# Design review: a minibinder against an AraC family regulator

The target was an AraC family transcriptional regulator from Actinomycetes, possibly a single domain of it.

Target sequence: MLTAIPVASRPDFSISAVTCRSDHTRWSAPEVRTDYRVVLVRRGRFHRKAAGAPAHIDTTLAYMGAPGEEESFAHPAGGDVCTSISVTPKLWRSLAGDTQAPAVQALYVDPSLDLAHRRLLAASGSGDVDYALSEELLALLATGVIVKSCG

Starting binder sequence: MTLEEIYEELKKKDDGSVIPLTYFKRRKDKGEKLSKEKLKKYKKRFESLDDFYKKLEKYFKKNGDNEDAEYFKEIVNNVKEDIEEELKKVK

Structure prediction before any mutation:
Amino acid sequence: MLTAIPVASRPDFSISAVTCRSDHTRWSAPEVRTDYRVVLVRRGRFHRKAAGAPAHIDTTLAYMGAPGEEESFAHPAGGDVCTSISVTPKLWRSLAGDTQAPAVQALYVDPSLDLAHRRLLAASGSGDVDYALSEELLALLATGVIVKSCG
Amino acid sequence: MTLEEIYEELKKKDDGSVIPLTYFKRRKDKGEKLSKEKLKKYKKRFESLDDFYKKLEKYFKKNGDNEDAEYFKEIVNNVKEDIEEELKKVK
Repeated sequence: MLTAIPVASRPDFSISAVTCRSDHTRWSAPEVRTDYRVVLVRRGRFHRKAAGAPAHIDTTLAYMGAPGEEESFAHPAGGDVCTSISVTPKLWRSLAGDTQAPAVQALYVDPSLDLAHRRLLAASGSGDVDYALSEELLALLATGVIVKSCG
Repeated sequence: MTLEEIYEELKKKDDGSVIPLTYFKRRKDKGEKLSKEKLKKYKKRFESLDDFYKKLEKYFKKNGDNEDAEYFKEIVNNVKEDIEEELKKVK
């Protein structure tokens, strides 16, 4: 069972903590979303398939999904926990410039991205944090993800 | 010590920016054939960073975040196990 707990919900973006507590070895039905997504794993691992290309997602390998992309998931190990960030195309364009992001399916987690993720998690845990959380999210997206996907 | 200071030390020691596990995985994903010599080099490099991962564990324990502390405690063992599994595949 997948459980999503909202961390932040704004018109331009949302952040959820997503937990899978049991194994699901079969691929889920394909889903299509309208927003950009960045998913970073805190613990465990799962499989993602987009455009027929499966990938193993874990703490060292995040992913970005683009609007209109079909994707499906399998959780053969269960017990994974991740941070799911959804960003509207409008906000994404304001951060990344005049083009749609390239089809980057995997984002290797370097020290800068890992620090940004840990700072985001710390901001989410400190109570009255909507402003601080928004700052850490924008820093993560602008510096750690968009630069890697565009450059 | 701040979180930023710990990561800056790691970046300096890890020759400019990757956590050792992602460095190993990045090479494999590019299709690089990982020789026994390279696998031993990656294992030695990761072990040289053990003190910095222990600093991260202590940082998160001090701040009451036991889940992140446990992750950094286990990361050394997980990387060693992965490298040892790959070493068994080569002669």

All structures and outcomes described here were predicted by a structural model and have not been verified by measurement.

## 1. L3Y/E4T/Y7V

When the starting binder, the first incumbent, took on L3Y/E4T/Y7V, its predicted engagement with the target was impaired. The substitutions relocated an aromatic ring within helix 1 and removed a negative charge. Neither design could be placed reliably on the target, so contacts offered no explanation.

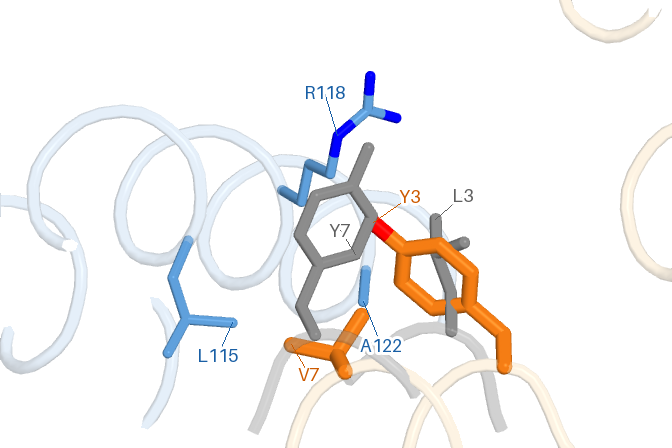
Binder substitutions L3Y and Y7V are overlaid near target L115, R118 and A122, with old side chains gray, new ones orange and target residues blue. Only one of the repeated predictions is pictured each time, with dashes for its possible hydrogen bonds; the text goes by what most predictions agree on, which may be fewer bonds.

## 2. L3A/E4V/L21V

The L3A/E4V/L21V candidate showed reduced binding in the model. It shortened side chains in helix 1 and the following loop. Its placement was also uncertain, leaving the cause unknown, and the starting binder remained the incumbent.

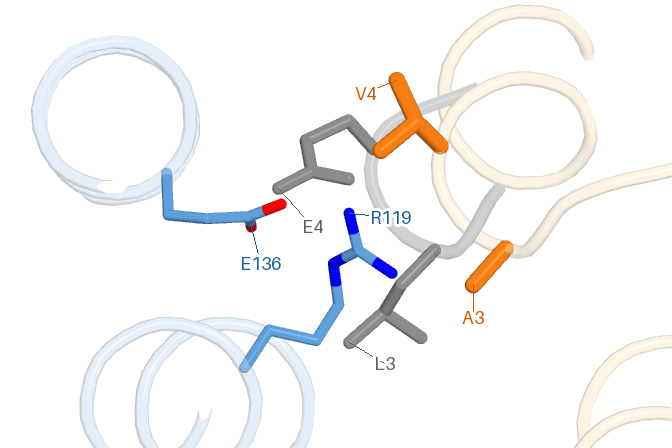
Binder L3A and E4V are overlaid near target R119 and E136.

## 3. E67R

Swapped into the incumbent, E67R impaired predicted binding. It reversed a charge in helix 4, but without a dependable pose for either design, the loss could not be tied to a contact.

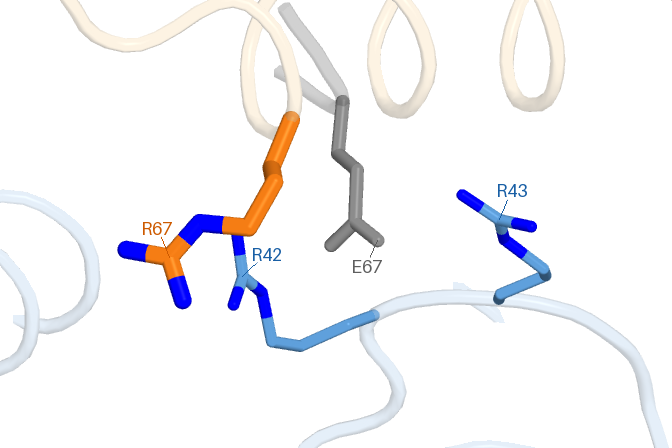
Binder E67R is shown with target R42 and R43.

## 4. V18F

The predicted outcome of V18F was a large gain in binding. The binder, previously without a settled position, now docked with loop residue F18 against target T60, D110, P111 and D114. The larger ring probably reached a surface that valine could not cover, and aromatic rings pack well on proline. This candidate became the incumbent.

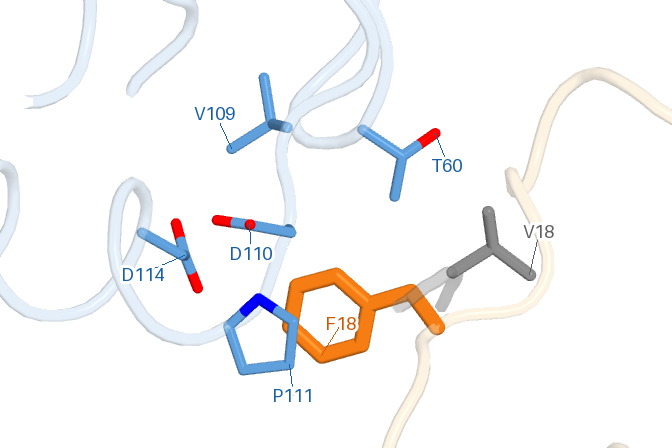
Binder V18F is overlaid beside target T60, D110, P111 and D114.

## 5. L10I/D68E/I75V

The computed affinity of L10I/D68E/I75V sank far below the incumbent's. Binder L10 had rested on target P111, binder D68 had formed salt bridges with target R42 and R43, and binder I75 had made no lasting contact. The candidate had no reliable pose. Lengthening the acid may have disturbed the bridges, but this comparison did not separate the substitutions.

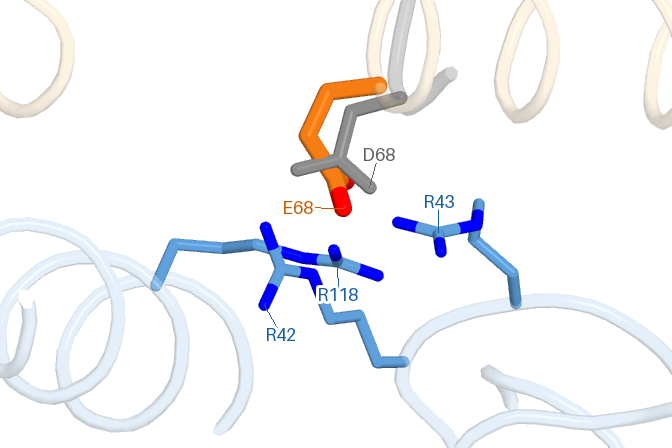
Binder D68E is laid onto the earlier pose beside target R42, R43 and R118.

## 6. K11M/I19A/D82N

When the binder took on K11M/I19A/D82N, its predicted engagement was roughly preserved. Binder M11 kept the lysine's packing on target P111 but lost its hydrogen bond to target S112, suggesting that the bond was dispensable. Binder positions 19 and 82 had no persistent target contact before or after. The V18F design stayed the incumbent.

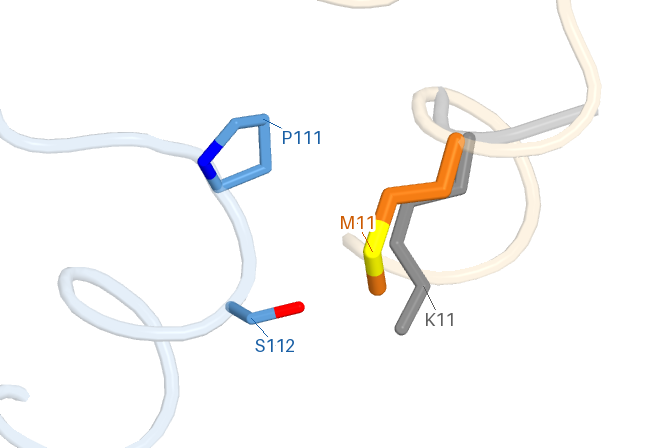
Binder K11M is shown with target P111 and S112.

## 7. D65Y

The D65Y candidate showed greatly reduced binding in the model. Binder D65, in a loop, had only grazed target R42, yet with tyrosine there the binder no longer docked convincingly. So slight a contact did not explain the loss; the aspartate may have supported the loop's shape.

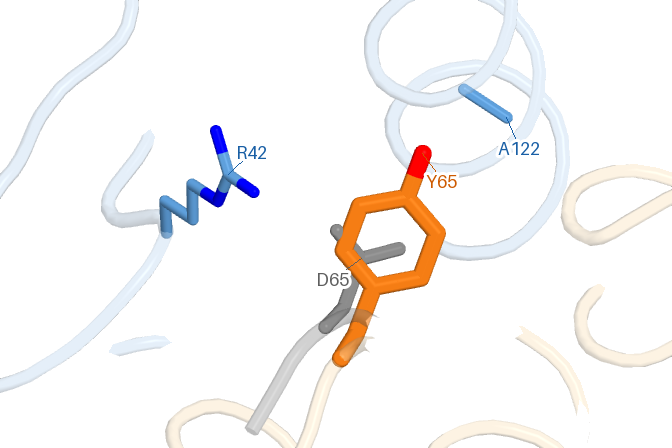
Binder D65Y is laid onto the earlier pose near target R42 and A122.

## 8. D29N

Introduced into the incumbent, D29N severely impaired predicted binding. Binder D29, in helix 2, had hydrogen-bonded to target H56, whereas the candidate had no trustworthy placement. Asparagine is similar in size and can still form hydrogen bonds, so the negative charge may have been what mattered.

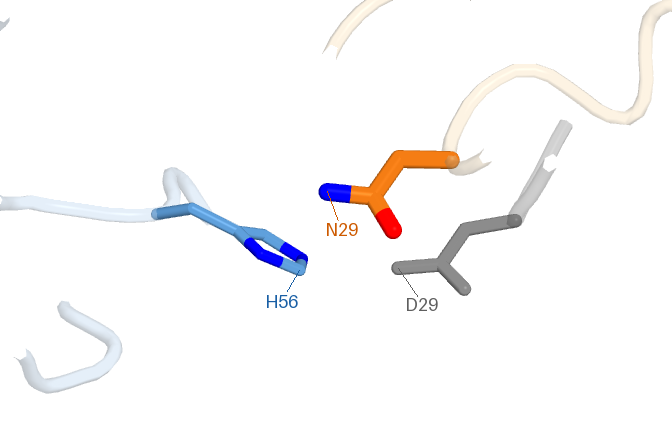
Binder D29N is laid onto the earlier pose beside target H56.

## 9. L10I/K11M/I75V

The outcome of L10I/K11M/I75V was a gain in predicted binding. In helix 1, binder I10 packed on target P111 as leucine had. Binder M11 also kept its P111 contact and lay against target S112, to which lysine had hydrogen-bonded. Binder position 75 still made no steady contact, and binder F18 lost its packing on target D114.

Nonpolar side chains may have fitted better around the proline, though no single substitution could be credited. This candidate became the incumbent, with V18F retained.

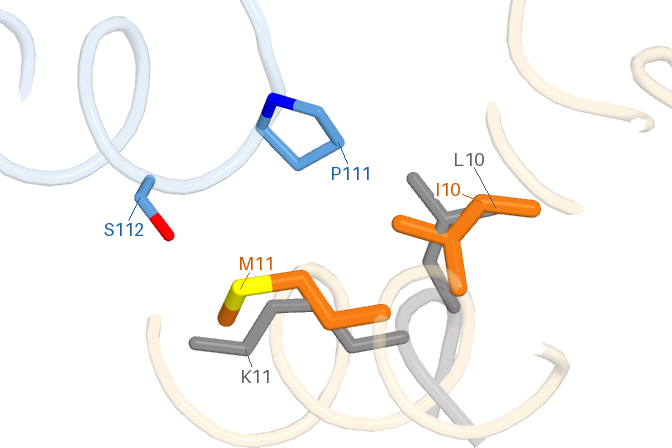
Binder L10I and K11M are shown with target P111 and S112.

## 10. T22E/F60Y/D68E

The modelled affinity of T22E/F60Y/D68E fell far below the incumbent's. Binder residue 22 moved from target H56 to T59. Binder Y60 hydrogen-bonded to target R118, which phenylalanine had only brushed, and binder E68 bridged to target R118 as well as R42 and R43. Binder R26 and D29 gained salt bridges to target D58 and R45, respectively.

However, binder L3 left target L115, binder P20 slid from target Y108 to T60, and binder L21 lost its backbone hydrogen bond to target T60. The new polar contacts apparently did not compensate for the disturbed fit.

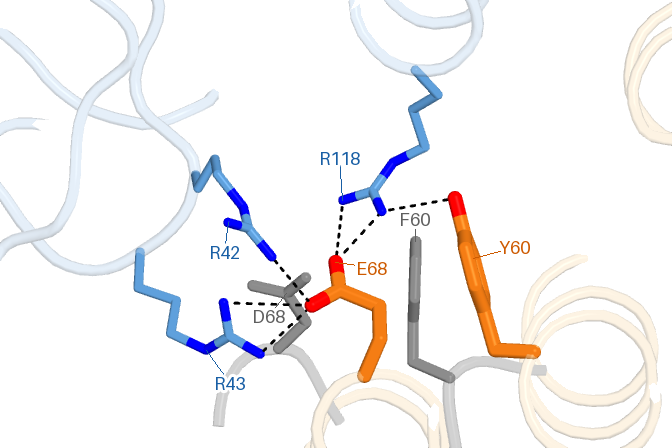
Binder F60Y and D68E are shown with target R42, R43 and R118.

## 11. T22E

When the binder took on T22E alone, its predicted engagement was severely impaired. Binder T22, in helix 2, had packed against target H56, while glutamate found no stable partner. The pose shifted, bringing binder F60 and D68 against target R118 but taking binder L3 and E4 off target L115 and breaking the backbone bond to target T60. The site probably could not accommodate a longer, charged side chain.

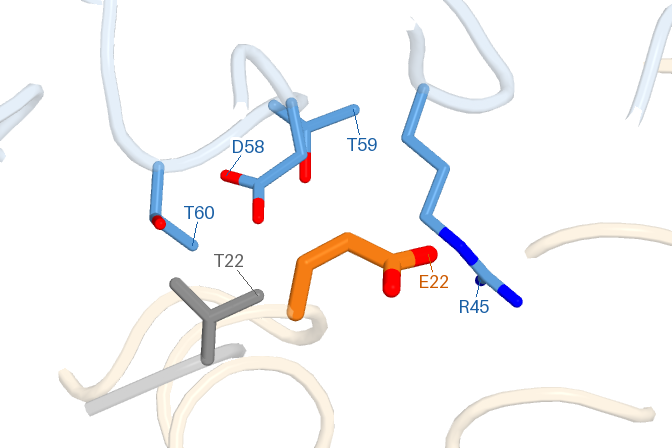
Binder T22E is overlaid near target R45, D58, T59 and T60.

## 12. M11K/F18I/Y53F

The M11K/F18I/Y53F candidate showed much weaker predicted binding. Binder M11 and F18 had covered the patch around target P111, and binder Y53, in helix 3, had lightly touched target T60. No dependable pose remained. Given the effect of V18F, losing the ring at position 18 was a plausible cause, although it was not isolated here.

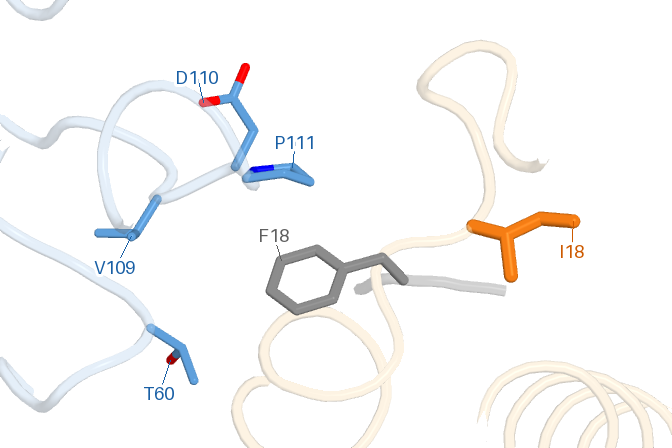
Binder F18I is shown with target T60, V109, D110 and P111.

## 13. D68E

Swapped into the incumbent, D68E sharply reduced computed binding. Glutamate kept the salt bridges to target R42 and R43 and also reached R118, but the binder shifted. Binder P20 came off target Y108, binder T22 left target H56, and the backbone bond to target T60 broke. The extra methylene probably pulled the interface out of register, and may also have contributed to the losses in candidates 5 and 10.

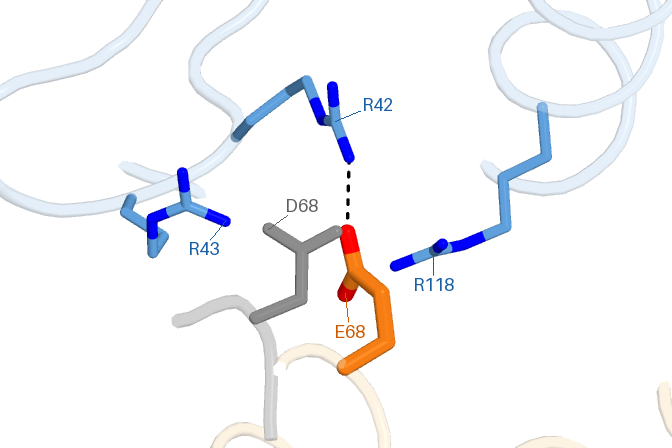
Binder D68E is shown with target R42, R43 and R118.

## 14. E4P/D29N/D65E

The predicted outcome of E4P/D29N/D65E was a large loss of binding. Binder E4 had packed on target L115 and paired with target R119, which proline merely skimmed. Binder E65 lost the aspartate's faint contact with target R42. Binder D29 had only grazed target H56 in this incumbent, while N29 bonded to its backbone and packed on target A55 and L61.

The pose shifted, adding salt bridges elsewhere but again costing the binder loop its packing on target Y108 and its bond to target T60. The substitutions' separate contributions were unresolved.

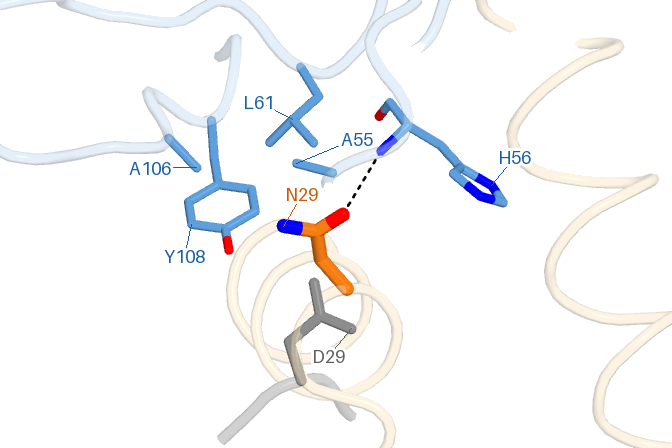
Binder D29N is overlaid near target A55, H56, L61 and Y108.

## 15. D29N

With D29N alone, predicted affinity dropped far below the incumbent's. Asparagine lost the marginal contact with target H56, and binder R26 no longer packed on target L61. These small changes did not fully explain the loss, but the agreement with candidate 8 again suggested a role for the charge.

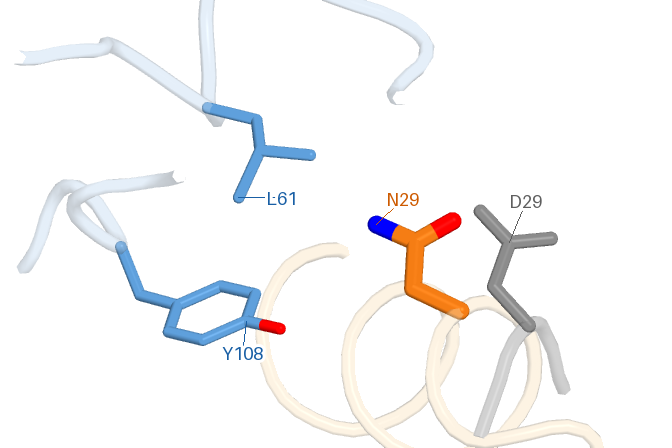
Binder D29N is overlaid near target L61 and Y108.

## 16. E67R

When the incumbent took on E67R, its modelled engagement was greatly impaired. Binder E67 had packed against target R43 and formed a salt bridge with it. Arginine kept the packing but put positive charges side by side, making repulsion the likely cause. Binder D68 gained a bridge to target R118, while binder L3 and E4 lost their packing on target R118 and L115, respectively.

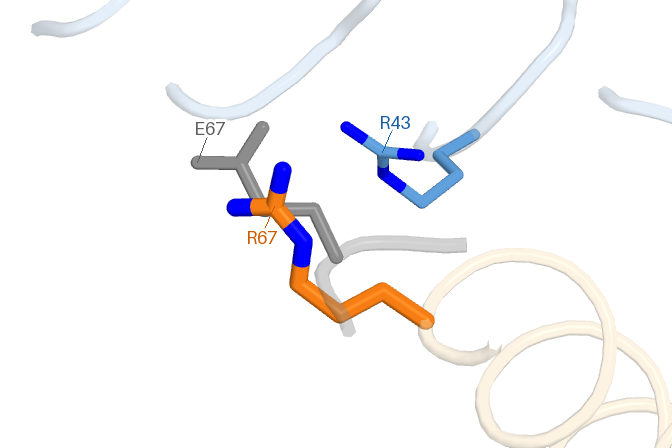
Binder E67R is shown beside target R43.

## 17. Y7S/P20A/L21P

The Y7S/P20A/L21P candidate showed far weaker binding in the model. Binder Y7 had lain across target P111, D114 and L115, hydrogen-bonding to D114. Binder P20 had packed on target Y108, and binder L21 had held target T60 through packing and its backbone bond.

The candidate could not be placed reliably. Serine and alanine offer less packing surface, and proline restricts the backbone and lacks an amide hydrogen, so any of the substitutions could have contributed.

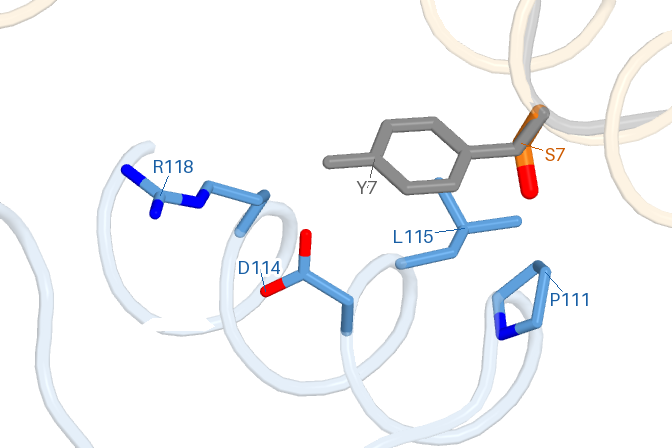
Binder Y7S is laid onto the earlier pose beside target P111, D114, L115 and R118.

## The final design and what the target wants

The best design was candidate 9, carrying L10I/K11M/V18F/I75V. It had a confidently modelled interface and was predicted to bind far better than the starting binder.

Final sequence: MTLEEIYEEIMKKDDGSFIPLTYFKRRKDKGEKLSKEKLKKYKKRFESLDDFYKKLEKYFKKNGDNEDAEYFKEVVNNVKEDIEEELKKVK

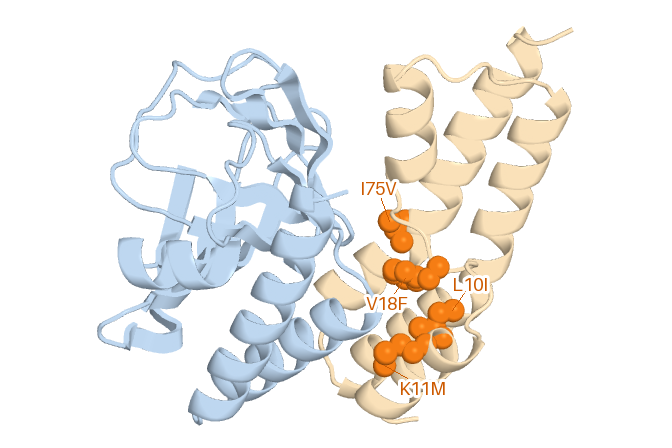
The final complex is shown with the target pale blue, the binder pale orange and the side chains of L10I/K11M/V18F/I75V as orange spheres.

The predictions favored nonpolar cover around target P111, above all an aromatic ring at binder position 18, alongside binder Y7, I10 and M11. Binder L3 and E4 extended this surface over target L115, with E4 pairing with target R119. Binder R26 lay on target L61 and Y108, binder Y71 on target R43, G44 and T59, and binder F72 on target R118, though these binder positions were never varied.

Opposite target R42 and R43, the model favored acids: glutamate at binder position 67 and the shorter aspartate at 68. It also favored keeping binder D29 and D65 despite their faint contacts, the small T22 against target H56, and the binder's P20 and L21 seated on target Y108 and T60.

The predictions argued against a positive charge facing target R43, asparagine at binder position 29, tyrosine at 65, and glutamate at 22 or 68. Extra salt bridges did not rescue predicted binding in any candidate that lost the backbone hydrogen bond to target T60.